Researcher: The target is the alanine, arginine and proline rich protein from Nocardia.

Target sequence: MSLAVRGACARNAPRSSPTAQGFAEKAVRLVLEVADRRRPVDQLRAVAEPMVLAAIRTMLTQNLVPGSGLGSATLTRVRVTPDDAGAAEVFACYQRGPRTLALAGRVEFAKDRWRLVALRLF

Starting antibody Fv, numbered sequentially along each chain: VH: EVQLVQSGAEVKKPGASVKVSCKASGYNFTDREMHWVRQAPGQGLEWIGGIIPVFGKPIYRRKFQGRVTMTADTSTSTVYMELSSLRSEDTAVYYCARSRFFTLYYWGQGTLVTVSS VL: DVQVTQSPSSLSASVGDRVTITCRSSQSLIFLLVKNGLSWYLHKPGKAPQLLIYEVSKRASGVPDRFSGSGSGTDFTLTISSLQPEDFATYYCMQVTPSSYTFGQGTKVEIK

In silico complex, binder last:
Amino acid sequence: MSLAVRGACARNAPRSSPTAQGFAEKAVRLVLEVADRRRPVDQLRAVAEPMVLAAIRTMLTQNLVPGSGLGSATLTRVRVTPDDAGAAEVFACYQRGPRTLALAGRVEFAKDRWRLVALRLF
Amino acid sequence: EVQLVQSGAEVKKPGASVKVSCKASGYNFTDREMHWVRQAPGQGLEWIGGIIPVFGKPIYRRKFQGRVTMTADTSTSTVYMELSSLRSEDTAVYYCARSRFFTLYYWGQGTLVTVSS
Amino acid sequence: DVQVTQSPSSLSASVGDRVTITCRSSQSLIFLLVKNGLSWYLHKPGKAPQLLIYEVSKRASGVPDRFSGSGSGTDFTLTISSLQPEDFATYYCMQVTPSSYTFGQGTKVEIK
């Protein structure tokens, strides 16, 4: 009964089920691409609750996206911090031209998948 | 048991700067936003800005942009707020507060800063 | 810029009274809708503010059942069902927007 048994159960999620970290990185990347107007907002339906889509649509129509005149966002770091069982806070850092910007969000696991349920761009 | 302990009261002259500290304990300091809120005499609460300690990235309310600097020292679990070019209107109690999911859940005890001639 | 207005600015009440405080946003900036965007705080002179309600209607840990929050869109309400001596304080709502945290101007609840 070695370290391999202990590590395998605790560290590896099934390949068909993304980790909170892996999901958050994918979701944030899609959000930033939508905020850049490089993807339609409806493509967020795969990763986000309908109300998050509505919030992002409002940000686009009211020109509230931080740093929008500075070019496309490049995601640099994502930190996921567990909060409750099946929930986590997300913090991300991204670059637009010379500026470093931030994002905060929340992901929740339900019905065998993660979803982005809250989002704030700084 | 989250605790936020702030530095003591300060008396400053107009034109000077003040640096207030907020030492955190009882949680992973780098994992949460830290914010600063003030209340001037006879006024309501006013958000100044916040910082994400792991990134060292501050976000300031536009009103304070150019006069405020927020920094974090992860080795001491301490956040600092420096306000420069002080005016009498900056007399207030300054609070640090740790956010949890976009709310200001835990608060420091407050630091009175008095700006007078 | 979002403006957040509380009503009333002050009120006088007796122990046992039901108190209702409203908070109104100048825009519907509910980008995080039911989970974020609106919280309520209690503040007494000489003490730090205390979180009462988060995500519109959820009570923070240790907050008595007499405090409740409700609302949607631009209009939100804090209700104290039966005012207690320790509830005389100033109450603030706070709305989170994409770029800022915005407090209402406060509602002072005074003993009658």

Modeller: All structures and binding effects here come from computation, not measurement.

Researcher: The first design changes VH Arg100 to Tyr and VH Phe101 to Asp. The arginine forms salt bridges with target Asp83 and Asp84, and the phenylalanine lies against target Glu89 and Arg106. Is predicted binding enhanced?

Modeller: No, it is diminished, and the variant has no reliable placement. Removing a positive charge and adding a negative one beside an acidic patch may be responsible.

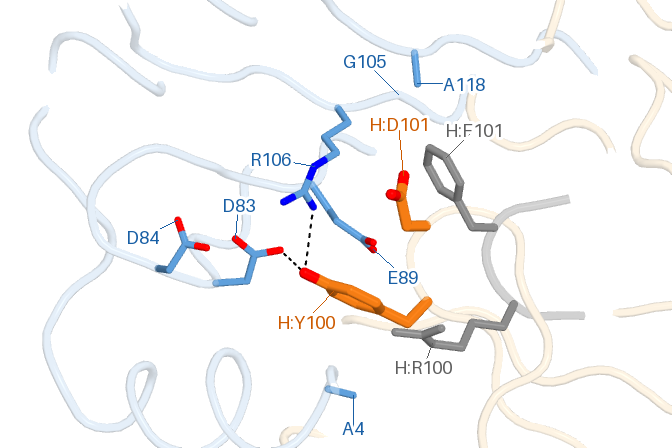
VH Arg100 to Tyr and Phe101 to Asp, with old side chains gray, new ones orange, and target residues including Asp83, Asp84 and Glu89 blue. These views use one predicted model apiece and draw its polar contacts as dashes; the description keeps to bonds found in a majority of the models.

Researcher: Next come VH Arg100 to Lys and VH Phe102 to Leu. Phe102 covers target Ala104, Gly105, Ala118 and Arg120. Does this design lose or gain affinity?

Modeller: It is predicted to lose affinity, and its contacts are uncertain. Charge and hydrophobic character are conserved, so arginine's reach or the flat ring may matter.

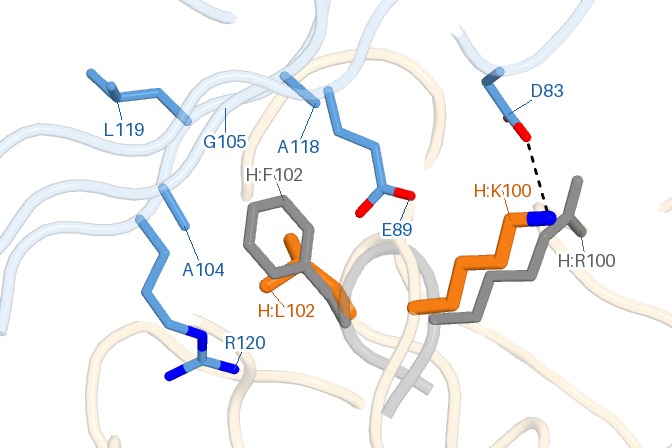
VH Arg100 to Lys and Phe102 to Leu, near target Asp83, Ala104 and Arg120.

Researcher: VL Phe31, in CDR-L1, rests on target Ala55. Does Phe31 to His reduce affinity?

Modeller: Yes, predicted affinity decreases, with no clear binding position. The more polar histidine probably suits alanine's methyl group less well.

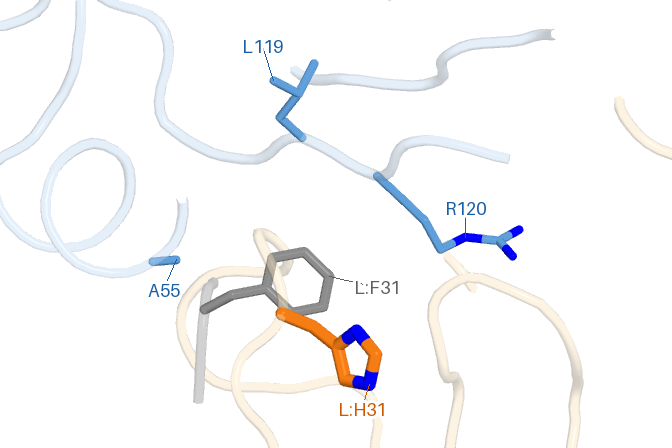
VL Phe31 to His, near target Ala55, Leu119 and Arg120.

Researcher: In CDR-H1, Asp31 touches target Thr81 and Glu33 touches target Phe91. Rate VH Asp31 to Leu with VH Glu33 to Val: helps, hurts, or neutral?

Modeller: It hurts predicted binding. Both acids become branched hydrophobic residues, but there is no dependable structure to explain the loss.

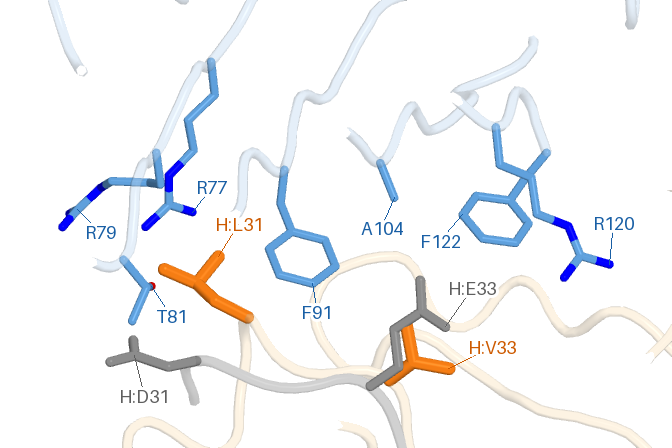
VH Asp31 to Leu and Glu33 to Val, near target Arg79, Thr81 and Phe91.

Researcher: Is binding enhanced by VH Glu33 to Ala alone, at that contact with target Phe91?

Modeller: Yes, greatly enhanced in the prediction, making this the best design so far. Ala33 still touches Phe91. VH Thr30 gains a hydrogen bond to target Arg79, and VH Asp31 and Val54 gain backbone hydrogen bonds with target Thr81 and Arg77, although VH Ile52 leaves target Phe122. A small, uncharged group against the ring probably lets the neighbouring loops settle.

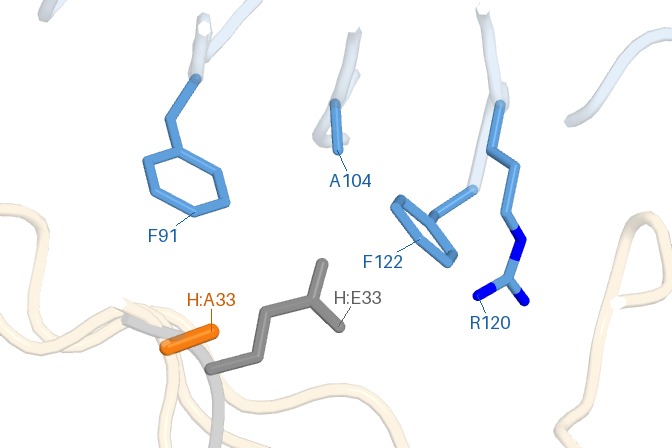
VH Glu33 to Ala, near target Phe91 and Phe122.

Researcher: Keeping Ala33, take VH Val54 to Tyr and VH Phe55 to Tyr, in CDR-H2. Val54 contacts target Arg77 and Arg79, while Phe55 spans target strand residues Arg77 through Arg79 and Phe91 through Cys93. Is affinity lost or gained?

Modeller: Much predicted affinity is lost, and the placement becomes unreliable. Added bulk may crowd the strands, but neither replacement can be blamed individually.

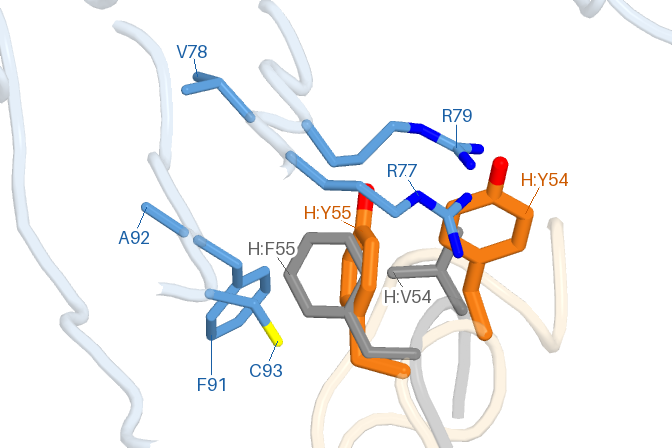
VH Val54 to Tyr and Phe55 to Tyr, overlaid on the earlier pose near target Arg77, Arg79 and Phe91.

Researcher: Do VH Phe55 to Ile and VH Phe101 to Arg reduce affinity? Phe55 lies on those strands, and Phe101 touches target Asp83, Ala87, Ala88, Glu89 and Arg106.

Modeller: Yes, computed affinity falls sharply, and the new contacts are unresolved. Aromatic packing may be missed, and the arginine could repel target Arg106.

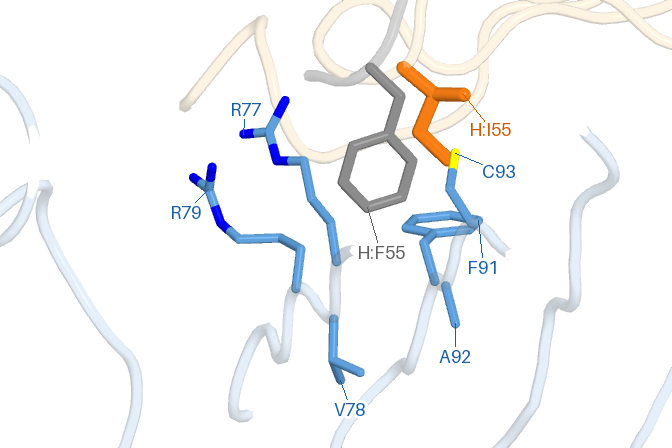
VH Phe55 to Ile, overlaid on the earlier pose near target Arg77 and Phe91.

Researcher: Rate VH Asp31 to Tyr with VH Phe55 to Met, again on the strands. Asp31 now forms a salt bridge with target Arg79 and contacts Thr81.

Modeller: It hurts badly in the prediction, leaving no trustworthy pose. Tyrosine cannot supply that salt bridge, and flexible methionine may cover the strands less well than a ring.

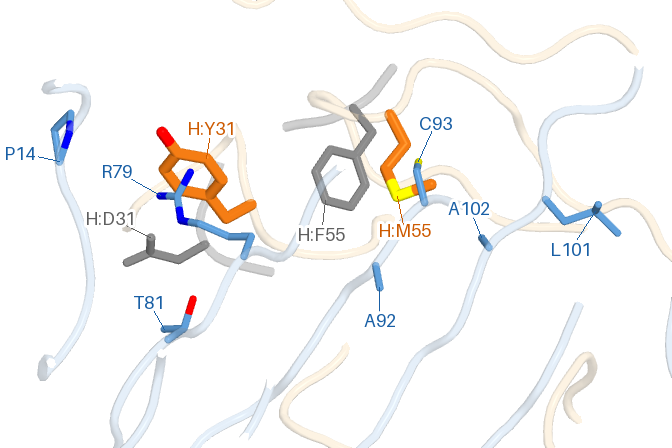
VH Asp31 to Tyr and Phe55 to Met, overlaid on the earlier pose near target Arg79, Thr81 and Cys93.

Researcher: In CDR-L3, Pro98 has a backbone hydrogen bond with target Arg120, which Ser99 only grazes. Is binding enhanced by VL Pro98 to Ile with VL Ser99 to Glu?

Modeller: Yes, modelled binding is enhanced, and both replacements carry forward. Ile98 nestles against target Met59, Leu119, Arg120 and Leu121, hydrogen bonding to Leu121 backbone to backbone. Glu99 makes a backbone hydrogen bond with Arg120. Isoleucine offers hydrophobic reach and the backbone NH that proline lacks, which may explain part of the pair's gain.

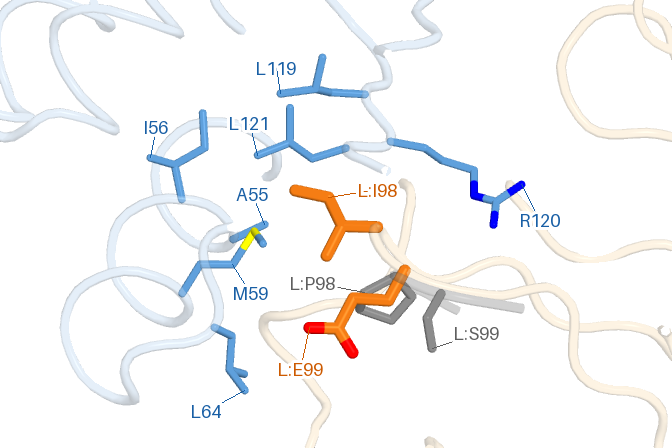
VL Pro98 to Ile and Ser99 to Glu, near target Met59, Arg120 and Leu121.

Researcher: Now VH Phe55 to Tyr, on the strands, comes with VL Ile98 to Asn, on that hydrophobic patch. Does the design lose or gain against the best design so far?

Modeller: It loses heavily in predicted affinity and cannot be placed with confidence. Polar asparagine may suit the methionine and leucines poorly, though its effect is not isolated.

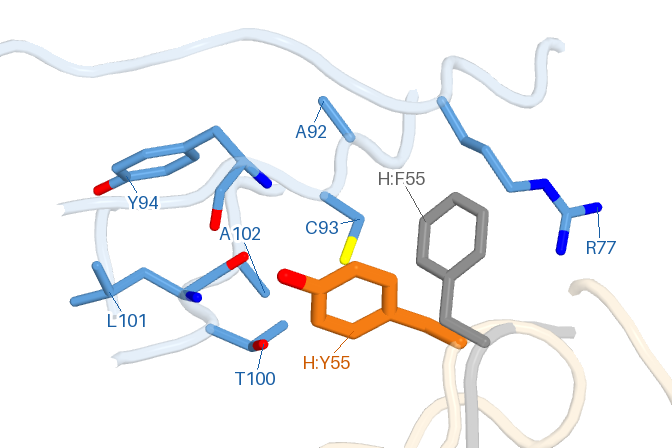
VH Phe55 to Tyr, overlaid on the earlier pose near target Arg77, Ala92 and Cys93.

Researcher: Do VH Phe101 to Asp and VL Tyr101 to Asp reduce affinity? The VH ring sits among target Asp83, Glu89 and Arg106, and the VL ring leans on target Arg120.

Modeller: No, predicted affinity seems steady, and neither is kept. VH Asp101 forms a salt bridge with Arg106 and retains the backbone hydrogen bond with Glu89, while VL Asp101 pairs with Arg120. These gains may be offset by lost ring packing and by VH Asp101 lying near the negative Asp83 and Glu89.

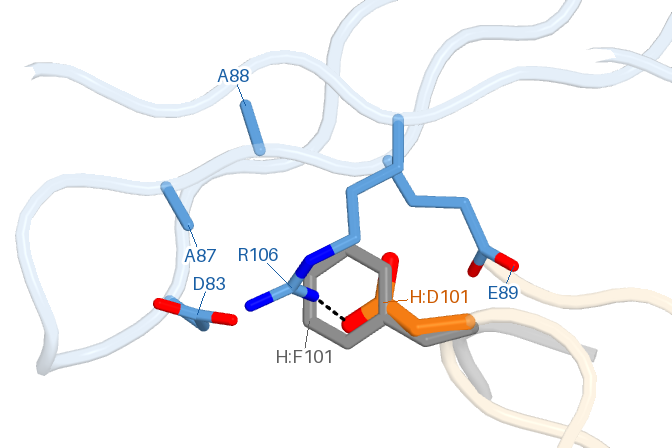
VH Phe101 to Asp, near target Asp83, Glu89 and Arg106.

Researcher: Rate VL Val96 to Pro with VL Ile98 to Arg. Val96 touches target Arg120, and Ile98 occupies the patch around target Met59.

Modeller: It hurts predicted binding greatly. Pro96 scarcely reaches Arg120, and Arg98 moves to target Leu64, hydrogen bonding to its backbone. VH Phe102 loses target Gly105 and Ala118, and VL Glu55 loses its salt bridge with target Arg106. The altered loop seems to disturb how both chains sit.

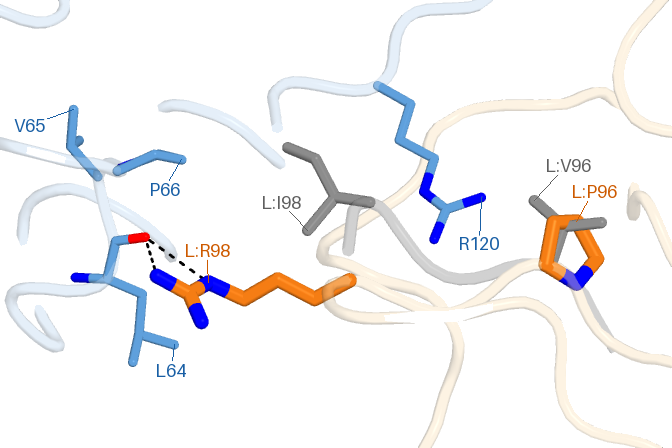
VL Val96 to Pro and Ile98 to Arg near target Leu64 and Arg120, with the old binder overlaid on the new pose.

Researcher: Is binding enhanced by VH Ala33 to Val with VH Phe102 to Arg? Ala33 meets target Phe91, and Phe102 covers the patch containing target Ala104 and Arg120.

Modeller: No, predicted binding is greatly diminished, with no settled pose. Valine may be too bulky, and arginine would bring positive charge to a largely nonpolar patch beside Arg120.

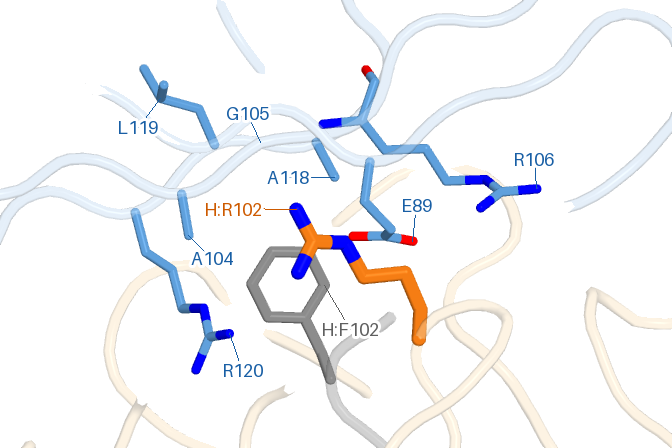
VH Phe102 to Arg, near target Ala104, Ala118 and Arg120.

Researcher: Is affinity lost or gained with VL Leu33 to Val and VL Ile98 to Leu? Leu33 just brushes target Met51, and Ile98 lies against target Met59 and Leu119 through Leu121.

Modeller: Neither gain nor loss is predicted, so the best design so far stands. Val33 grazes target Ala55, while Leu98 touches Met59 and has a backbone hydrogen bond with target Arg120. Similar hydrophobic side chains appear tolerated.

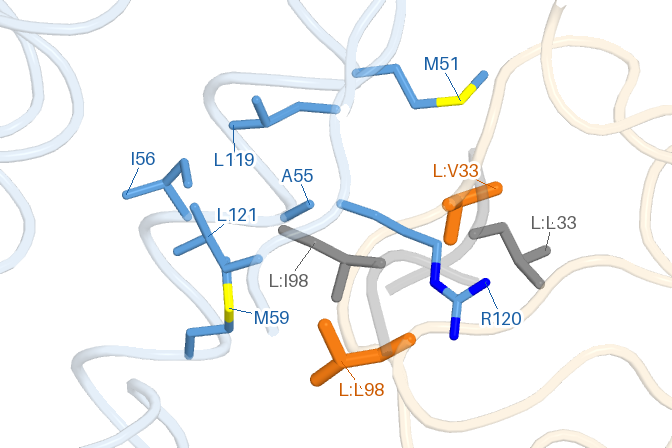
VL Leu33 to Val and Ile98 to Leu, near target Met51, Ala55 and Met59.

Researcher: Do VH Phe55 to Asn and VL Ser100 to Gly reduce affinity? Phe55 covers the strands around target Phe91, while Ser100 hardly meets target Arg120.

Modeller: Yes, expected affinity drops steeply, and the contacts are uncertain. Asparagine lacks the ring's broad surface, and glycine may loosen CDR-L3.

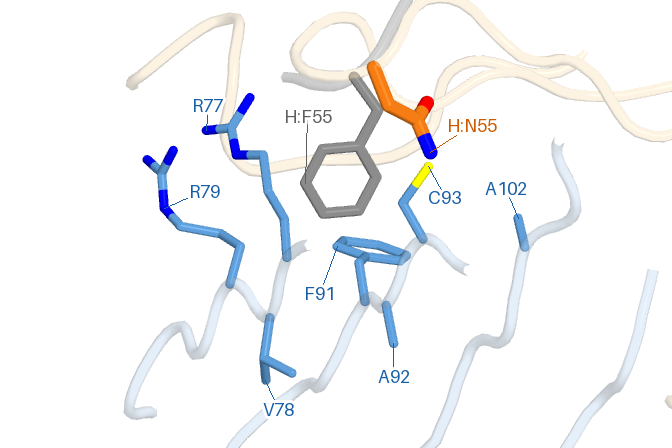
VH Phe55 to Asn, overlaid on the earlier pose near target Arg77, Phe91 and Cys93.

Researcher: Rate VH Phe55 to Tyr, on the same strands, with VH Lys57 to Ile. Lys57 hydrogen bonds to the backbone of target Thr100 and touches Leu101 and Ala102.

Modeller: It helps predicted binding, and both are kept. Tyr55 lies on target Arg77, Phe91, Ala92 and Cys93, and Ile57 on Thr100, Leu101 and Ala102. VH Ile52 regains target Phe122, and VL Ile30 adds a backbone hydrogen bond with target Thr58. Isoleucine plausibly suits that mostly nonpolar strand. Tyrosine fits here, so its earlier losses may reflect the accompanying replacements.

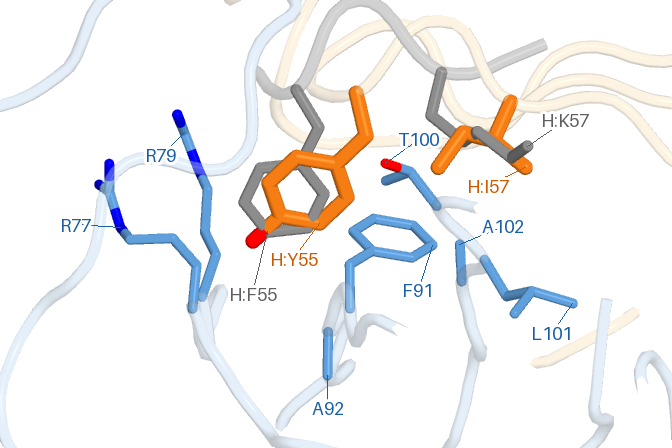
VH Phe55 to Tyr and Lys57 to Ile, near target Arg77, Phe91 and Leu101.

Researcher: Which design ranks best overall?

Modeller: The one combining VH Glu33 to Ala, Phe55 to Tyr and Lys57 to Ile with VL Pro98 to Ile and Ser99 to Glu. It is predicted to bind far better than the start, with a confidently modelled interface.

Its sequence: VH: EVQLVQSGAEVKKPGASVKVSCKASGYNFTDRAMHWVRQAPGQGLEWIGGIIPVYGIPIYRRKFQGRVTMTADTSTSTVYMELSSLRSEDTAVYYCARSRFFTLYYWGQGTLVTVSS VL: DVQVTQSPSSLSASVGDRVTITCRSSQSLIFLLVKNGLSWYLHKPGKAPQLLIYEVSKRASGVPDRFSGSGSGTDFTLTISSLQPEDFATYYCMQVTIESYTFGQGTKVEIK

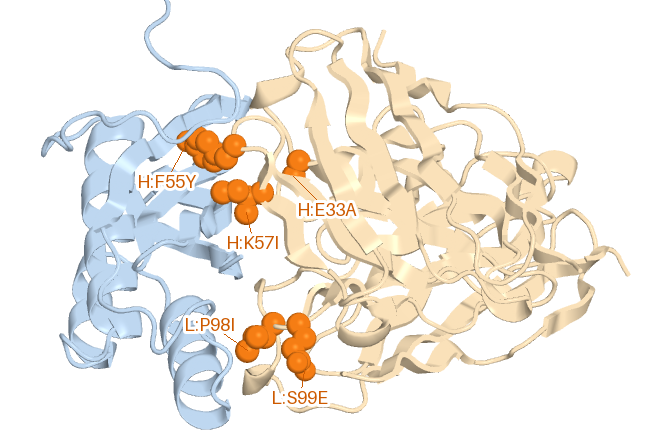
The whole final complex, with the target pale blue, the binder pale orange and side chains that differ from the start as orange spheres.

Researcher: What does this target want from a binder?

Modeller: The predictions favor small, uncharged alanine at VH position 33 against target Phe91, the only gain traced to a single replacement. Along the target's strands, they favor an aromatic ring at VH 55, isoleucine at VH 57 and phenylalanine at VH 102. In VL, they favor Phe31 and isoleucine or leucine at position 98 against target Met59.

Complementary charges accompany this packing: VH Asp31 with target Arg79, VH Arg32 with target Asp83 and Glu89, VH Arg100 with target Asp83, and VL Glu55 with target Arg106. CDR-L3 holds target Arg120 through backbone hydrogen bonds.

The predictions disfavor glutamate or valine at VH 33, nonaromatic residues at VH 55 or 102, histidine at VL 31, polar or charged residues at VL 98, and giving up VH Asp31 or Arg100. Most of that evidence comes from paired replacements, so each position's share remains an inference.